# Designing a minibinder against bacterial guanylate kinase

This site on bacterial guanylate kinase posed a problem of mixed chemistry. Acidic side chains lay among isoleucines, aromatic rings and polar loops, so a binder had to cover nonpolar surface without stranding charged groups away from water or a partner.

Target sequence: MIEKDKQSNIFIISGPSGVGKDTLMDIVAENNSDIVHIAITATTRKPRSNETNGINHYFYNEIDFKNLIDQKLLIEWAKVYDNFYGVPYSEITENLNINKKVLLRVDVQGAKRLKNIIPHSKFIFINAESEDDLILRLKKRHENSDTDIQNRINQSKSEINEADWFDYIVINYPDKIDKAVEELTKLLGLLK

Starting binder, 63 residues: NTEEAYRRLRQIKEMLERDPKNAKEAAEKYIAVRQKYGGSDPEVIREFYDVRDLIMRLLRRNQ

Here is the predicted structure of the unmutated complex.
Amino acid sequence: MIEKDKQSNIFIISGPSGVGKDTLMDIVAENNSDIVHIAITATTRKPRSNETNGINHYFYNEIDFKNLIDQKLLIEWAKVYDNFYGVPYSEITENLNINKKVLLRVDVQGAKRLKNIIPHSKFIFINAESEDDLILRLKKRHENSDTDIQNRINQSKSEINEADWFDYIVINYPDKIDKAVEELTKLLGLLK
Amino acid sequence: NTEEAYRRLRQIKEMLERDPKNAKEAAEKYIAVRQKYGGSDPEVIREFYDVRDLIMRLLRRNQ
């Protein structure tokens, strides 16, 4: 259980796929590496050739992941397609204890679960300027099937409909990531 | 041992300063240090996360 007062230093970052959320968060964290931490997740997905256990993710087989669940070592977890993902309490509590602000990168369903667990945290939704902008971004990323692109568009529209319950919305305008970086940095309490 | 963990982590940082292309080797050394010397001292914890963040950033840029 994370104390109410410490929850104000936890930031739940969500937003539709393709909006540039990861890039935005990485820039903010690099600019403020002494006080900002992005939690990595535990997963049953196998590491890619360029990934290392304990660096990119904590990689477990399914049995060991279920042991993490049974030991209550994950604040939040879910099955995503064929793999489990979860956020270790240690990623949060250890970094709060060294006076860092902790950013959790989650999808909307993960954000909903965290709202019940750590409701006094700050919930931030990263959005595109418009649906047309988001659709364009998604099409640029996909080279394969039109059906896959349409499914991702529909999922993203569903996610955008959830934005209104978040505490803050940050718009990542085309070609203006510096503006979004400044806005997110202000929400973390790091600009004068 | 807190001081030994700290010394090993500084050696990893120095390795990366000399040649950032060593990021994959640094990651392997980091995991070994964390397994052997992981602890609860705040200064050691901070150094572990600082080194992990550096390695992750360099691995991303080296691609």

All structures and binding effects here were computed by a prediction model, not measured, and are presumably reasonable estimates. Each round made substitutions in the parent, the best design up to that point.

## The arginines of helix 3

Round 1 combined R46F and R52A, and predicted binding was greatly reduced. In the parent, binder Arg46 touched target Ile98 and hydrogen-bonded to the target backbone. Binder Arg52 lay against the target's Ile40 and Ile55, hydrogen-bonded to its Tyr58 and formed a salt bridge with its Glu91. Neither replacement could supply those polar bonds, and the variant could not be placed reliably.

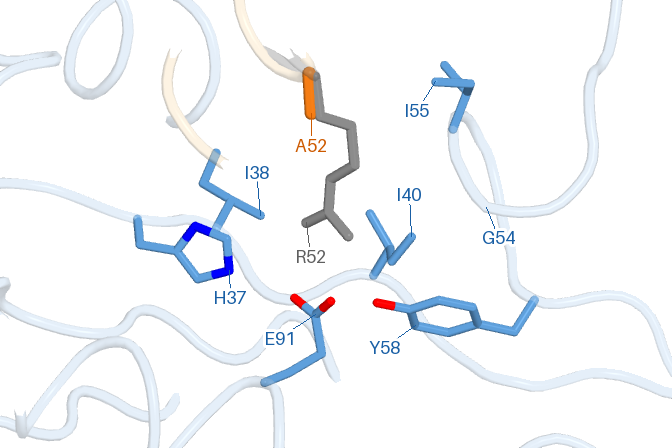
R52A, laid onto the parent's pose, near target Ile40, Ile55, Tyr58 and Glu91, with the old side chain gray, the new one orange and target residues blue. Only one of the repeated predictions is pictured each time, with dashes for its possible hydrogen bonds; a bond that most other predictions lack is treated as absent in the text.

R46L with R60I, in round 2, also reduced predicted binding sharply. Binder Arg60 had paired with target Asp26, which isoleucine could not do, and leucine lacked the hydrogen-bond donors of Arg46. The binding position again became uncertain, and either substitution could have been responsible.

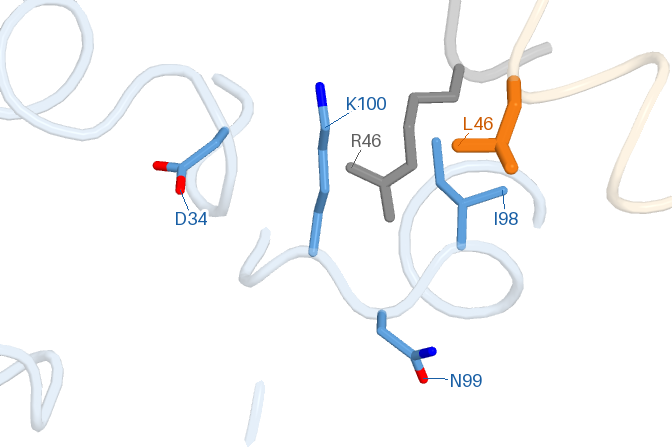
R46L near target Asp34, Ile98 and Lys100.

## The face of helix 2

Round 3 introduced Y6L and Y30A, which improved predicted binding. Binder position 6 had no steady target contact before or after, while Ala30 gave up the tyrosine's contact with target Ile55. Other contacts, with target Thr52, Glu94 and Asn50, also lapsed, so the interface did not explain the gain. The variant became the parent.

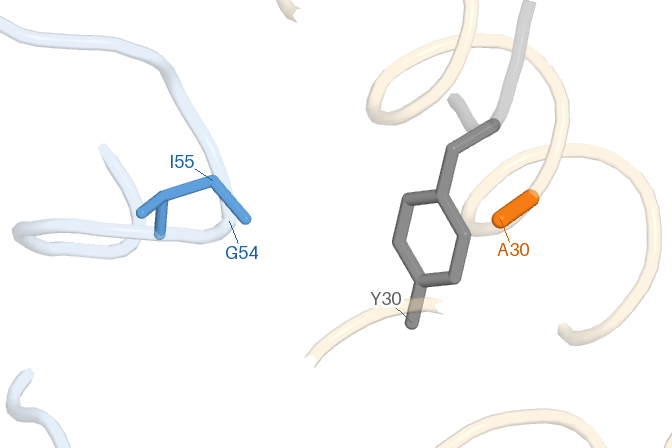
Y30A near target Gly54 and Ile55.

Predicted binding improved again with I31L and L58A in round 4. Binder Ile31 had only grazed target Asn53 and Gly54, whereas leucine, which branches farther from the backbone, reached the ring of target Tyr58. Binder position 58 stayed out of contact, but nearby Leu59 gained a contact with target Thr52. Better nonpolar fit was a plausible cause, and both substitutions were kept.

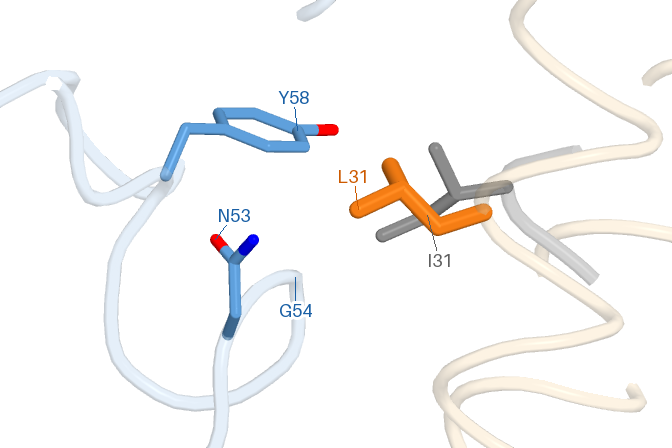
I31L near target Asn53, Gly54 and Tyr58.

## The middle of helix 3 and its neighbours

Round 5 paired Y49W with R52V and greatly reduced predicted binding. Binder Tyr49 had rested against the target's His37, Glu94 and Asn95, with a hydrogen bond to Glu94. Tryptophan was bulkier, and valine had neither the reach nor the charge of Arg52. No dependable arrangement of the complex emerged.

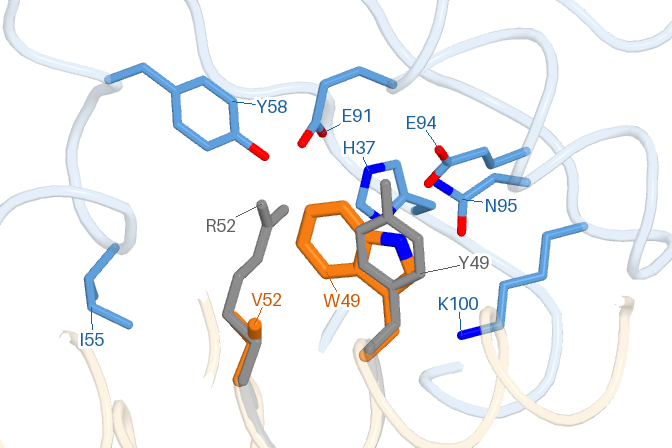
Y49W and R52V, laid onto the parent's pose, near target His37, Tyr58, Glu91 and Glu94.

With Y49R and R52A in round 6, predicted binding was again far lower. An arginine at binder position 49 might in principle have paired with a target glutamate, but it apparently could not make up for losing both the ring and Arg52. This variant also lacked a reliable placement.

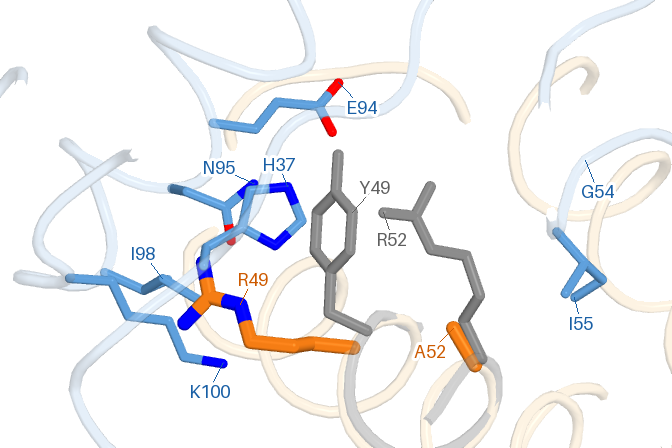
Y49R and R52A, laid onto the parent's pose, near target His37, Ile55, Glu94 and Asn95.

In round 7, R34K and M56R improved predicted binding. Binder Lys34 retained the salt bridge with target Glu94 but lost the hydrogen bond to target Ser90. Binder Arg56 touched target Ile55 as methionine had, and its neighbour Arg57 gained a salt bridge with target Glu30. Extra positive charge may have suited this acidic surface, though neither substitution was tested alone. Both were carried forward.

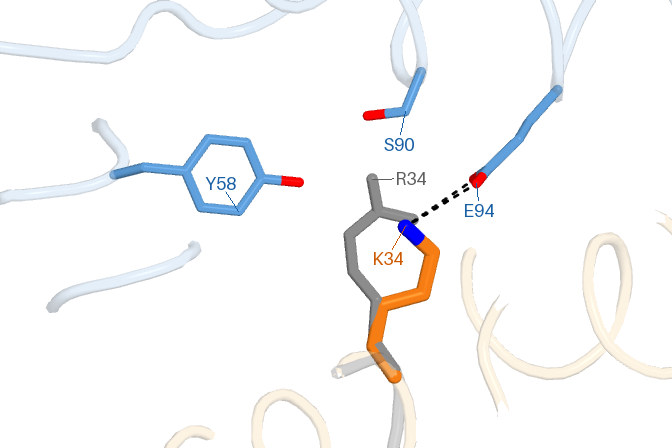
R34K near target Tyr58, Ser90 and Glu94.

Round 8 tried K34R with R52G, and predicted binding was reduced. Binder Arg34 recovered the hydrogen bond to target Ser90, but Gly52 merely brushed target Ile55 and lost the links to target Ile40, Tyr58 and Glu91. That loss, along with glycine's tendency to loosen helices, probably outweighed the new hydrogen bonds.

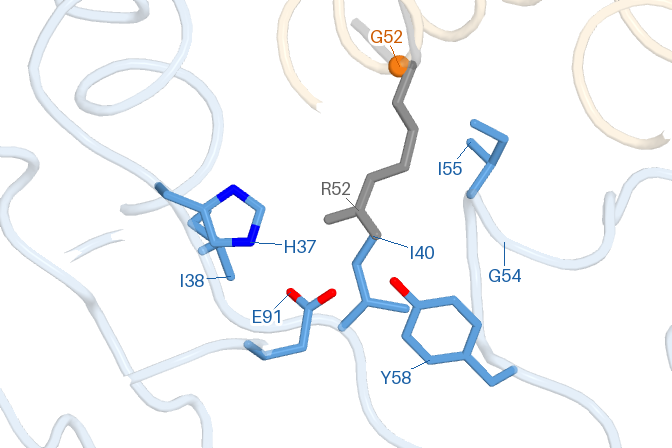
R52G near target Ile40, Ile55, Tyr58 and Glu91.

Y49F and R52F together reduced predicted binding in round 9. Binder Phe49 stayed against target His37 and Asn95 and reached Glu91, but had no hydroxyl for Glu94. Binder Phe52 lay against target Gly54 and Ile55, without arginine's bonds to Tyr58 and Glu91. Nonpolar contact seemed a poor exchange for these polar interactions.

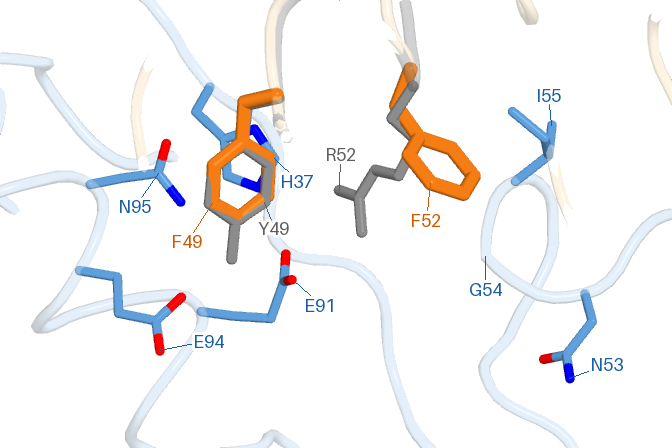
Y49F and R52F near target His37, Ile55, Glu91 and Glu94.

## Around the target's Ile55 and Ile98

Round 10 made A27L and I45T, which reduced predicted binding. Binder Leu27 still touched target Ile55, and binder Thr45 still met target Glu94 and Ile98. However, binder Leu31 lost target Tyr58, and Arg52 lost target Ile55. The larger leucine may have displaced its neighbours, or the more polar threonine may have covered Ile98 less well.

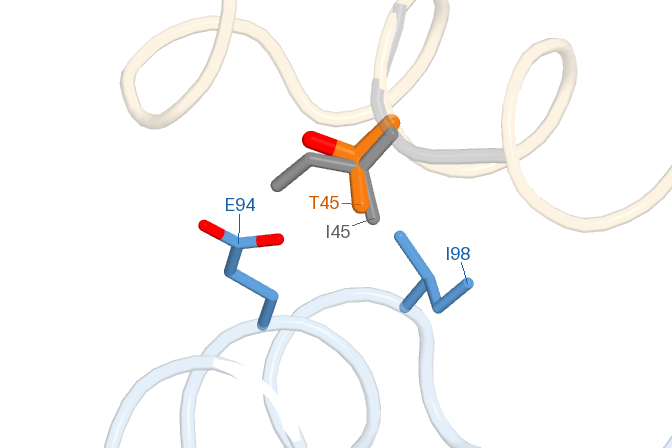
I45T near target Glu94 and Ile98.

A large reduction in predicted binding followed I55W and Q63Y in round 11. Binder Trp55 kept contact with the target's own Ile55, while binder Tyr63 rested against target Asn50 in place of glutamine's hydrogen bond to its backbone. Binder Arg56 and Leu59 lost their contacts with target Ile55 and Thr52, respectively, suggesting that the added rings disturbed the fit.

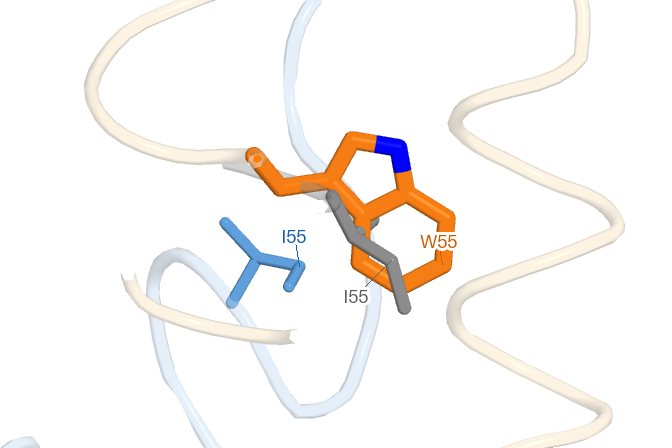
Binder I55W beside target Ile55.

Round 12 brought I45Y and R52I, and predicted binding was reduced. Binder Tyr45 touched target Glu94 but no longer Ile98. Binder Ile52 kept only target Ile55 among the arginine's partners. A new salt bridge from binder Asp53 to target Lys100 apparently did not compensate.

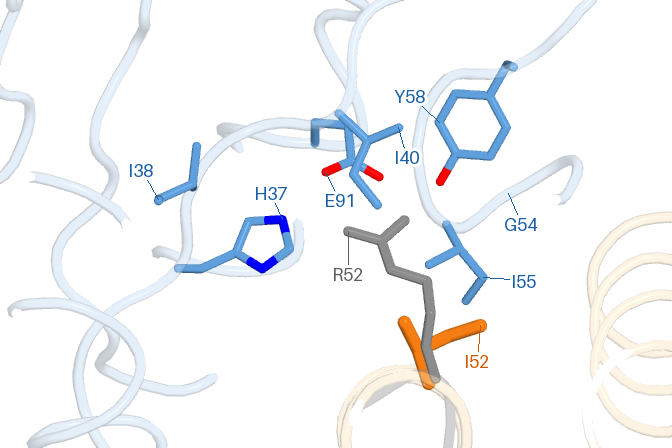
R52I near target Ile40, Ile55, Tyr58 and Glu91.

G39L and Y49F left predicted binding essentially unchanged in round 13, and the parent was retained. Binder Leu39 made fuller contact with target Glu94 than glycine had. Binder Phe49 lost the hydrogen bond to that glutamate but stayed against target His37 and Asn95. The hydroxyl thus appeared dispensable, unless Leu39 offset its loss, which pointed to R52F as the likelier liability in round 9.

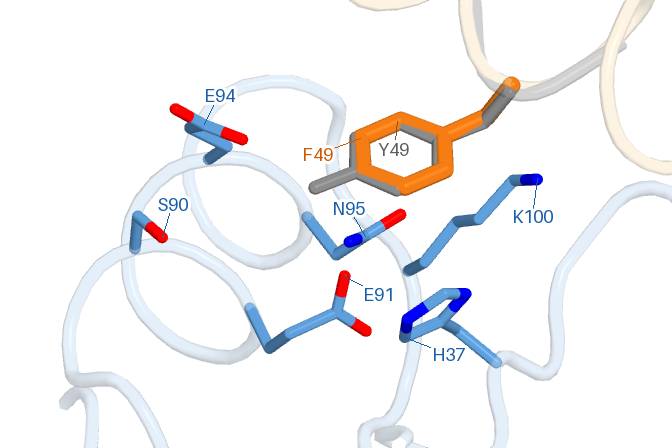
Y49F near target His37, Glu94 and Asn95.

In round 14, I55K and L59F reduced predicted binding steeply. Binder Lys55 still touched target Ile55, but brought a charge to a nonpolar contact. Binder Phe59 lost leucine's hold on target Thr52 and Ile55, and the contacts of binder Arg56, Arg57 and Gln63 with target Ile55, Glu30 and Asn50 also lapsed. This end of the helix seemed sensitive to side-chain shape.

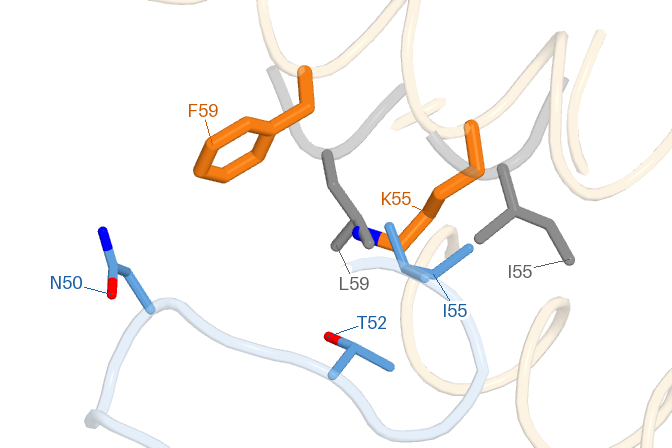
Binder I55K and L59F near target Asn50, Thr52 and Ile55.

Round 15 joined K24S to R52F, and predicted binding was greatly reduced. Binder position 24 only skimmed target Thr52 with either side chain. Binder Phe52 again met target Gly54 and Ile55 while forfeiting Ile40, Tyr58 and Glu91. The contacts did not explain why the reduction exceeded that of round 9.

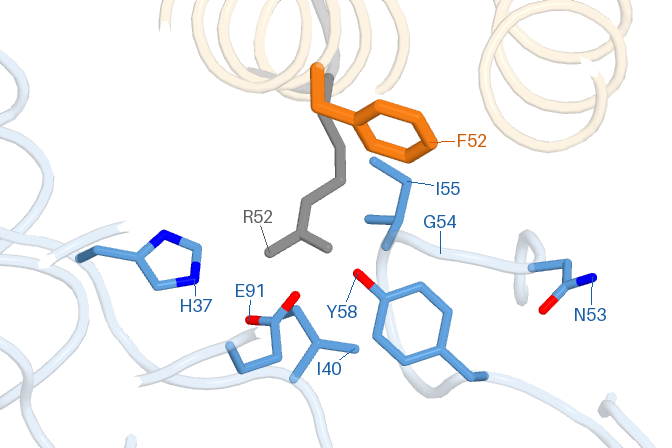
R52F near target Gly54, Ile55, Tyr58 and Glu91.

Predicted binding was about the same with P42A and R46K in round 16, so the parent stayed. Binder position 42 remained at the fringe of target Ile98, and binder Lys46 lay against that isoleucine as arginine had. Lysine probably served because it too carries a positive charge on a long aliphatic stem.

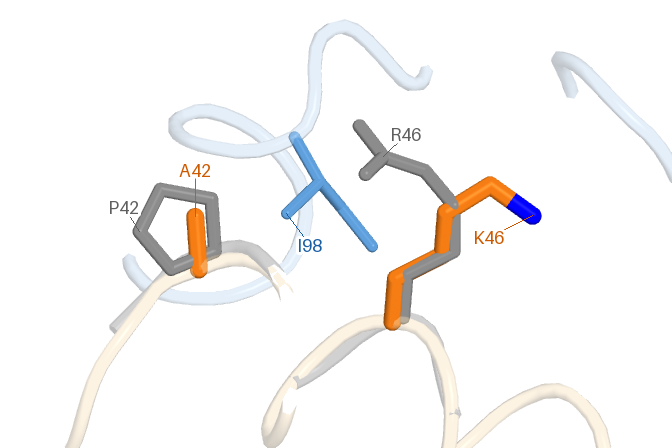
R46K and P42A near target Ile98.

## What the target wants from a binder

The best design came from round 7 and carried Y6L, Y30A, I31L, R34K, M56R and L58A. Its interface was modelled with confidence, and its predicted binding was greatly improved over the start.

Final binder: NTEEALRRLRQIKEMLERDPKNAKEAAEKALAVKQKYGGSDPEVIREFYDVRDLIRRALRRNQ

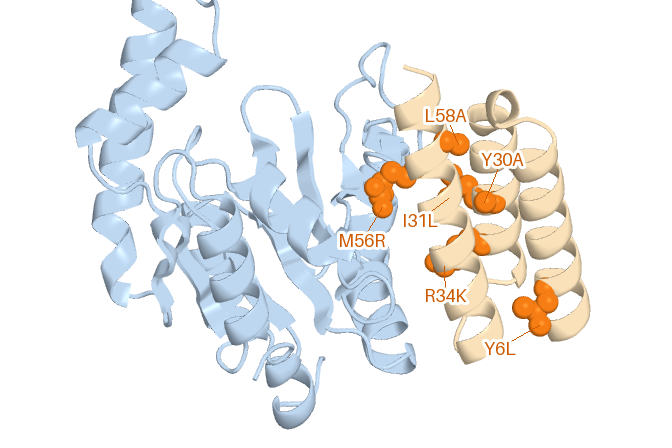
The whole final complex, with the target pale blue, the binder pale orange and side chains that differ from the start as orange spheres.

The predictions favored arginine at binder position 52, where its stem covered target Ile40 and Ile55 and its charged tip engaged Tyr58 and Glu91. Every variant with alanine, glycine, valine, isoleucine or phenylalanine there had reduced predicted binding, although each carried a second substitution.

Around that residue, the predictions favored aliphatic side chains of modest size: binder Ala27, Ile55 and Leu59 against target Ile55, Leu31 against target Tyr58, and Ile45 against target Ile98. Binder position 49 accepted tyrosine or phenylalanine against target His37 and Asn95, and position 46 accepted arginine or lysine. Binder Lys34, Arg57 and Arg60 supplied positive partners for target Glu94, Glu30 and Asp26, respectively, while Gln63 bonded to the backbone of target Asn50.

On this paired evidence, the predictions argued against trading the interface arginines at binder positions 46, 52 and 60 for nonpolar residues, placing bulky rings at 45, 55, 59 or 63, and introducing a charge at 55.